The target is the 1,6-anhydro-N-acetylmuramyl-L-alanine amidase AmpD from Armatimonadota.

Target sequence: MRTAVPLVACMAVMAHAQDTPPPAYEYVPGSFVLFESPNFGDRPEGTVIDTIVLHHTASSGLDGVIKWFQMPESQVSAHFTVGKDGTIVQHVSTYKRAWHAGKSIDQYGRENLNDFSVGIELVNKGDGSEPWTKEQVEATQHLVAAMMRRFPIRQIVSHEKIAVPAGRKNDPLGFPWESMRRFGVSLWY

Starting binder sequence: MKTIAELFDEYGLEQLAPGGYVYSYREGDTYVDFFVIENDDGSFVVEVVYKDDPDEPNSEGEGNQVEVTEVETEDEVVEVLEEVLEEVEEVEVE

The predicted pose of the binder on its target:
């Protein structure tokens, strides 16, 4: 295994990971697609990235979400979007502040979750008419695992639960939260 | 019955990218952006973004209320825009 050609890239990444942190765009191998958004800022100095926020897109198409996040005028973004077929798109470096949570507060009373969270958008109409596909849920689990290797994640939360005022958001509606229990961190949804 | 080109003429839609358009409504303390996104399959997404304050940087603006409607045709895009504008104008009178 140490001599495989894809593992030359893995060997470079592993050597890079030994001396310097891996690139912020890293996620589970084989599913990485980059469509950069201009809609991001800097996280506050000294921020510890410790939270994952799950969203639904309220739409059925991955391509539309990509276009939405690429329009500077939208002034919104997430770090990742996971399509119905399990495709994972990254839009924003995880070391940067994506604009996904809005006015928010977590279960510990901390506000402005964009400052310290990774935002993951899950393609779904969000009205109960579309299933959460096996491919999508499994891809989300792989992405969460990748985030936990990089950051000291202590909670995975729904956009609905953190949104202020209560009731402002309902996402991700019907998401199978039991799929996140394997990670052993607080689930707040 | 209106096309995106006719919407462009009537509302002054600004094309931001191929298949991406915006119309900004601003009157009094009411600020609404209408984004129209054409999907690859020819369907549309209309993102209606209600802004609290146009003078604050919108880098925190993911706190805006956002209504997302997915429709199949340009006529349906027009219907969404007109329905929202009618409601917004009623609220302003209130």
């Amino acid at each position: 295994m140490r001599t495989a050609v894809p593992l030359v890239a893995c060997m470079a990444v592993m050597a890079h990971a030994q001396d310097t942190p891996p690139p912020a765009y890293e996620y589970v191998p084989g599913s990485f697609v980059l469509f950069e958004s201009p809609n991001f800022g800097d996280r506050p100095e000294g921020t510890v990235i410790d939270t994952i926020v799950l969203h639904h897109t309220a739409s059925s198409g991955l391509d539309g979400v990509i276009k939405w996040f690429q329009m500077p005028e939208s002034q919104v973004s997430a770090h990742f979007t996971v399509g119905k077929d399990g495709t994972i798109v990254q839009h924003v470096s995880t070391y940067k502040r994506a604009w996904h949570a809005g006015k928010s507060i977590d279960q510990y009373g901390r506000e402005n979750l964009n400052d310290f969270s990774v935002g993951i958008e899950l393609v779904n109409k969000g009205d109960g008419s579309e299933p959460w596909t096996k491919e999508q849920v499994e891809a989300t689990q792989h992405l969460v695992a990748a985030m936990m290797r990089r950051f000291p994640i202590r909670q995975i939360v729904s956009h609905e639960k953190i949104a202020v005022p209560a009731g402002r958001k309902n996402d991700p509606l019907g998401f199978p939260w039991e799929s996140m229990r394997r990670f052993g961190v607080s689930l707040w949804y | 019955m209106k096309t995106i080109a006719e919407l462009f003429d009537e509302y002054g839609l600004e094309q931001l990218a191929p298949g991406g358009y915006v119309y900004s409504y601003r009157e009094g303390d009411t600020y609404v952006d209408f984004f129209v996104i054409e999907n690859d399959d020819g369907s549309f997404v209309v993102e209606v973004v209600y802004k609290d304050d146009p003078d604050e940087p919108n880098s925190e603006g993911e706190g805006n209320q956002v209504e997302v409607t997915e429709v199949e045709t340009e006529d349906e895009v027009v219907e969404v825009l007109e329905e929202v504008l009618e409601e917004v104008e009623e609220v302003e009178v209130e």

All structures and binding outcomes described here are computed, and none has been measured.

The first trial makes the substitution F35L, at a binder strand residue that packs against the target's Trp68, Met71, Glu73 and Ser74. Once it is made, the binder is predicted to grip the target far more loosely than the parent (the best design so far) does. No reliable pose emerges. This patch probably needs the size and flat, nonpolar face of a phenyl ring.

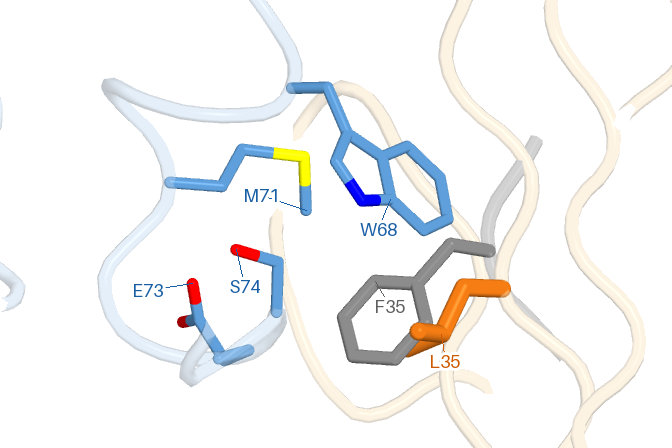
F35L beside target Trp68, Met71, Glu73 and Ser74, with the old side chain gray, the new one orange and target residues blue. These views use one predicted model apiece and draw its polar contacts as dashes; some don't hold up in repeat predictions, and the text doesn't count them.

The second trial introduces E47F/E60N. Strand residue Glu47 lies against the target's Trp68, and loop residue Glu60 forms a salt bridge with its Arg97. Should the binder carry both, its affinity is expected to rise, and this variant becomes the parent. Phe47 still meets Trp68, now joined by binder Val66, while the backbone of Asn60 hydrogen-bonds to target Gly102 and Asn114. An aromatic ring plausibly suits tryptophan better than a carboxylate does, but neither substitution can be credited alone.

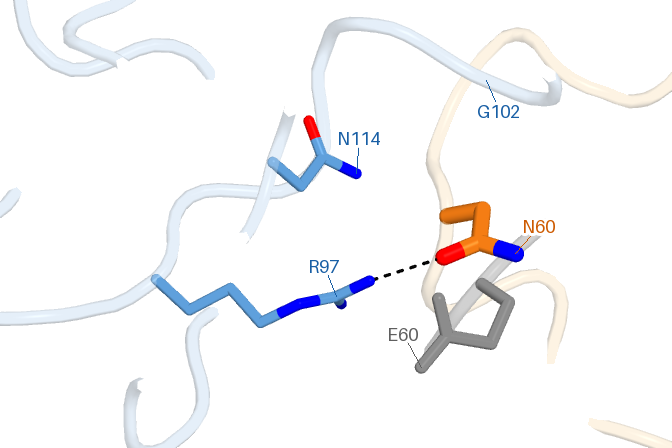
E60N with target Arg97, Gly102 and Asn114.

F35H/G61I alters both the ring beside target Trp68 and Met71 and a loop glycine that grazes target Val76, Trp99 and their neighbors. Carrying the pair, the binder is predicted to be severely impaired relative to the parent. The complex cannot be modelled with confidence. Histidine may be too small and polar, or isoleucine may restrict the loop.

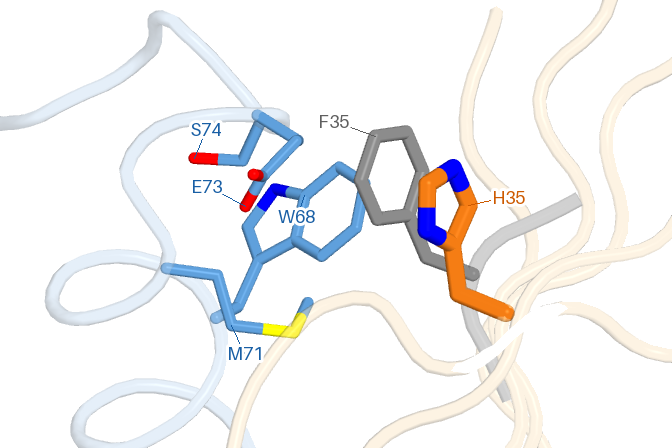
F35H with target Trp68, Met71, Glu73 and Ser74.

V45A shortens a strand residue that only brushes the target's Gly64. Checked computationally, it looks like a downgrade. Ala45 has no steady target contact, and a salt bridge gained between binder Glu62 and target Arg97 does not compensate. Valine favors strands, so it may support the binding face more than its marginal contact suggests.

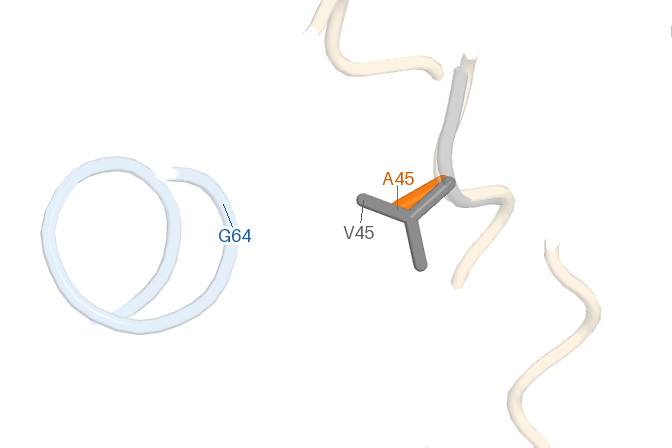
V45A with target Gly64.

In I37L/F47I, the binder's Ile37 starts out against target Lys67, Trp68 and Met71, and its Phe47 against Trp68. In the modelled complex, the variant binds far less favorably than the parent. It has no dependable pose. Both replacements are hydrophobic, which suggests that shape matters around Trp68, although their effects cannot be separated.

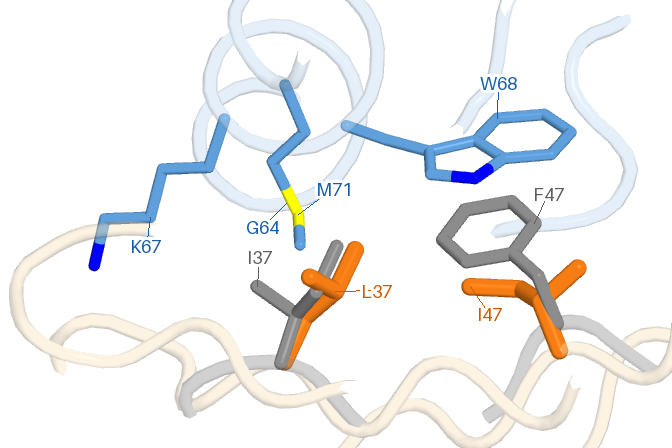
I37L/F47I laid onto the parent's pose, with target Gly64, Lys67, Trp68 and Met71.

E70R reverses the charge of a strand residue that rests on the target's Ser59 and Ser60 and hydrogen-bonds to the side chain and backbone of the latter. With this substitution, the predicted grip is much looser than the parent's, and the binder's placement becomes uncertain. Arginine donates hydrogen bonds where glutamate accepts them, so it probably cannot serve the same partners.

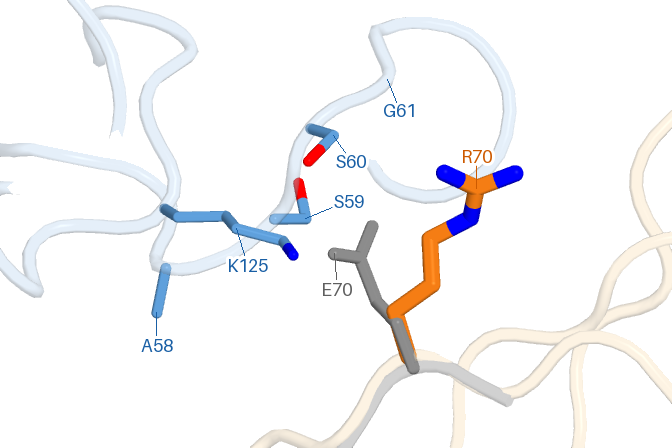
E70R laid onto the parent's pose, with target Ala58, Ser59, Ser60, Gly61 and Lys125.

N39L/N60S replaces two binder asparagines: Asn39 hydrogen-bonds to the backbone of target Gly64, and Asn60 uses its own backbone to reach target Gly102 and Asn114. Should the binder carry both substitutions, its computed affinity holds roughly steady, and the parent is retained. Leu39 packs on target Asp63, Ser60 makes no lasting contact, and binder Asp40 loses its backbone bond to Asp63. New packing may offset the lost bonds, but the contacts do not settle this.

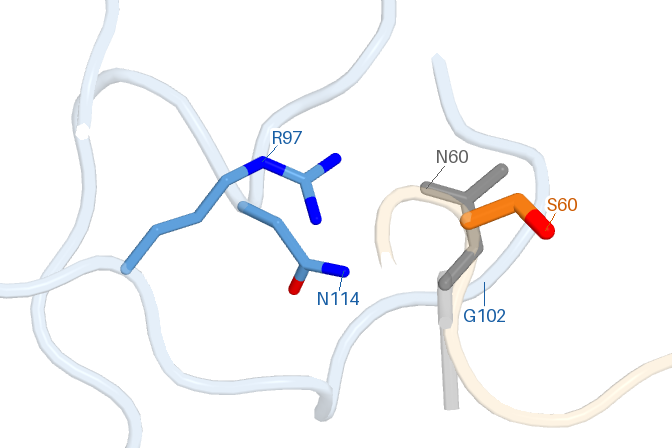
N60S with target Arg97, Gly102 and Asn114.

F47T changes only the binder ring that lies against target Trp68. Carrying it, the binder is predicted to be greatly impaired, and no trustworthy pose is found. A small, partly polar threonine presumably covers too little of the indole, and the same loss of ring surface may have contributed in I37L/F47I.

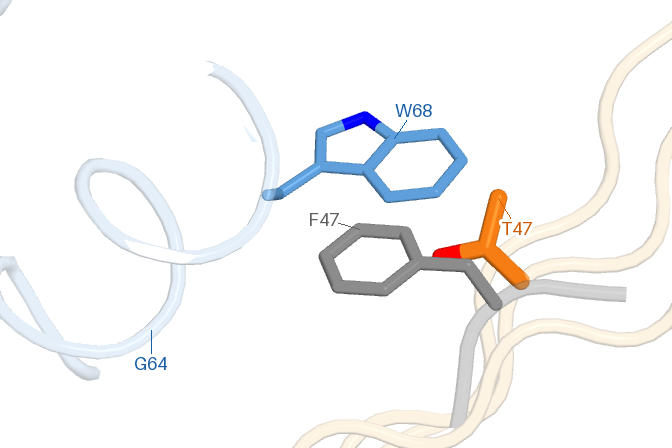
F47T with target Gly64 and Trp68.

E62A removes a loop carboxylate that sits near the like-charged Glu121 of the target. By computation it looks like an upgrade, and it is carried forward. Ala62 only skims target Gly102, Lys103 and Arg168, while binder Ser59 gains a backbone bond to target Gln75. The benefit likely comes from relieving repulsion and letting the loop settle.

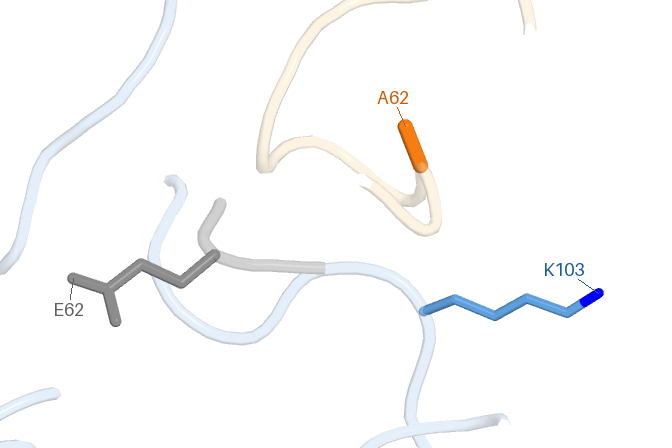
E62A with target Lys103, the old binder laid onto the new pose.

G63S adds a side chain to the adjacent loop residue, which lightly touches target Lys103 and Arg168. In the modelled complex, this variant binds more favorably than the parent and replaces it. Ser63 hydrogen-bonds to the backbone of target Val164. Binder Ile37 gains packing on target Gly64, and binder Ser59 exchanges its bond to Gln75 for one to Arg97. A small hydroxyl seems to anchor the loop without crowding it.

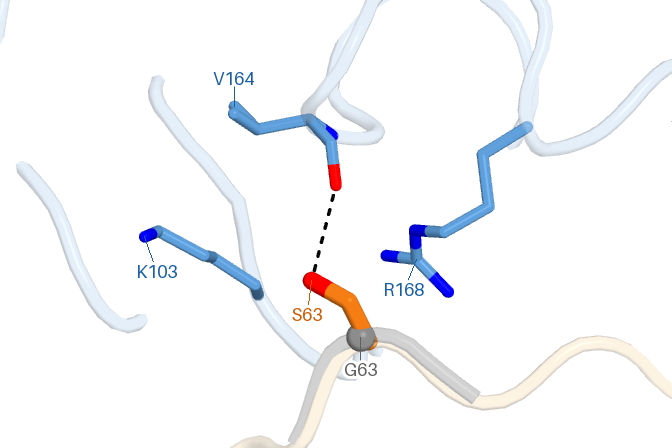
G63S with target Lys103, Val164 and Arg168.

G61Y replaces a loop glycine that now shares a backbone hydrogen bond with target Lys103. Once it is made, the binder is expected to hold the target more loosely than the parent does. Tyr61 packs on target Arg97 and Asn112 and hydrogen-bonds to Arg97, but the Lys103 bond disappears, as does the packing of binder Ile37 on target Gly64. Glycine probably permits a close backbone approach that bulky residues prevent.

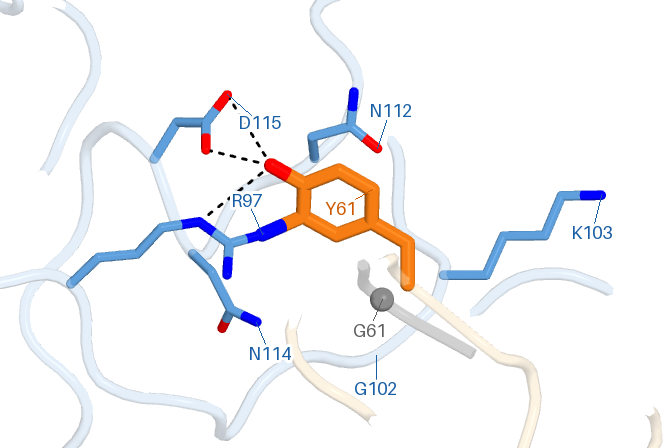
G61Y with target Arg97, Gly102, Lys103, Asn112, Asn114 and Asp115.

G20Y/G61Y combines that substitution with one at a strand glycine in faint contact with target Met71. Should the binder carry both, its predicted affinity falls sharply. Tyr20 packs on Met71, but binder Leu16 no longer does. Tyr61 finds no stable partner, and the Ile37–Gly64 and Ser63–Val164 contacts are lost. Since the drop exceeds that of G61Y alone, Tyr20 may be pushing the binder out of position.

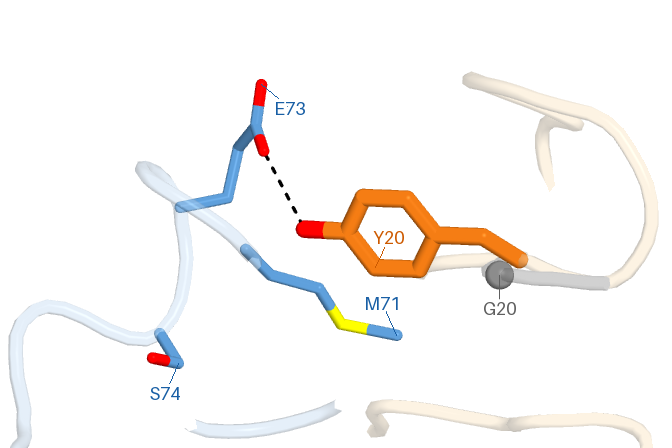
G20Y with target Met71, Glu73 and Ser74.

N39L is next tried alone, on a parent whose Asn39 packs on target Asp63 and bonds to the Gly64 backbone. Carrying it, the binder is computed to be impaired. Leu39 keeps the packing but cannot form the hydrogen bond, and the backbone bonds from binder Asp40 and Gly61 to target Asp63 and Lys103 also vanish. The amide may help align the binder, although the neutral N39L/N60S result shows that its value depends on context.

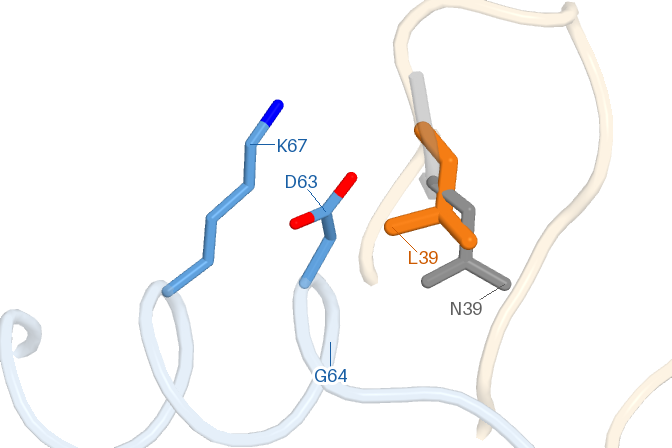
N39L with target Asp63, Gly64 and Lys67.

F35Y adds a hydroxyl to the ring that contacts target Trp68, Met71, Glu73 and Ser74. Checked computationally, it looks like a major downgrade. Tyr35 keeps those partners and gains a hydrogen bond to the Glu73 backbone, yet binder Ile37 and Val45 lose their packing on target Gly64, and Phe47 loses target Val65. Accommodating the hydroxyl may tilt the sheet away from the target helix.

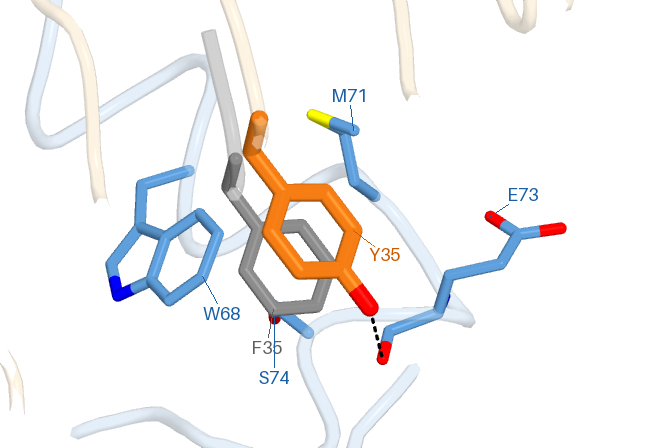
F35Y with target Trp68, Met71, Glu73 and Ser74.

A62E restores glutamate where the Ala62 backbone now bonds to that of target Lys103. In the modelled complex, the variant binds much less favorably than the parent. Glu62 forms a salt bridge with target Lys169 and contacts Val76, His100 and Arg168, but again lies near Glu121. Binder Gly61 loses its bond to Lys103, and Ile37 and Phe47 lose some helix packing. Repulsion and a displaced loop appear to outweigh the new contacts.

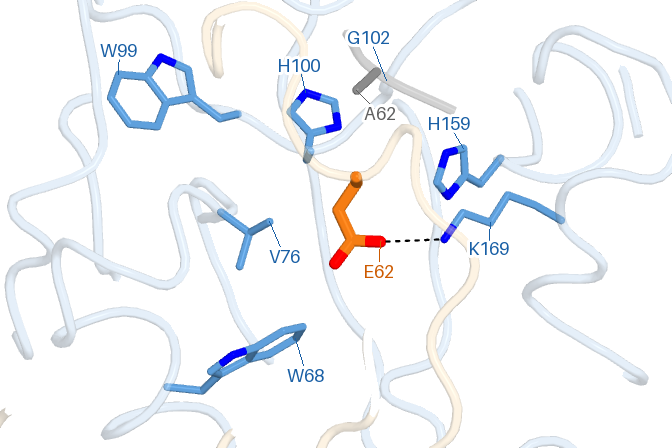
A62E with target Trp68, Val76, Trp99, His100, Gly102, His159 and Lys169, the old binder laid onto the new pose.

The best design carries E47F/E60N/E62A/G63S. It has a confidently modelled interface and is predicted to bind far better than the starting binder.

Final binder sequence: MKTIAELFDEYGLEQLAPGGYVYSYREGDTYVDFFVIENDDGSFVVFVVYKDDPDEPNSNGASNQVEVTEVETEDEVVEVLEEVLEEVEEVEVE

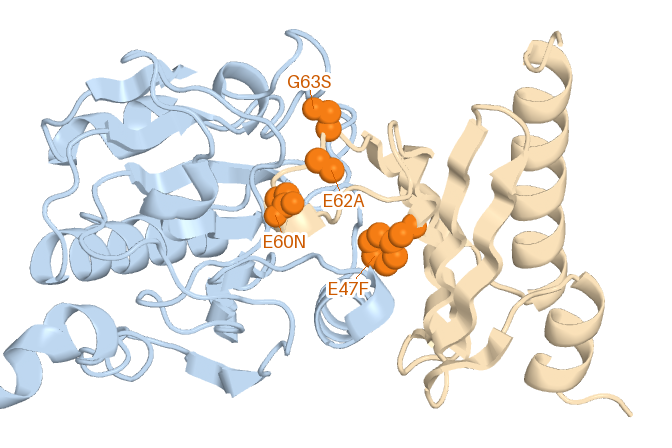
The final complex, with the target pale blue, the binder pale orange and the side chains that differ from the start as orange spheres.

The predictions favor a closely fitted nonpolar face against the target's Gly64, Trp68 and Met71, with phenylalanine at binder positions 35 and 47, supported by Ile37 and Val45. At its edges, they favor the amide of Asn39 toward the target's Gly64 backbone and the carboxylate of Glu70 toward its Ser60. The binder loop does best with small, uncharged residues: Gly61 and Ala62 pair with the backbone of target Lys103, and Ser63 reaches that of Val164. The models disfavor smaller or more polar replacements for either phenylalanine, tyrosine at binder positions 20 and 61, arginine at 70, and an acidic side chain near target Glu121. In these predictions, a new contact seldom pays when it disturbs existing packing and backbone bonds.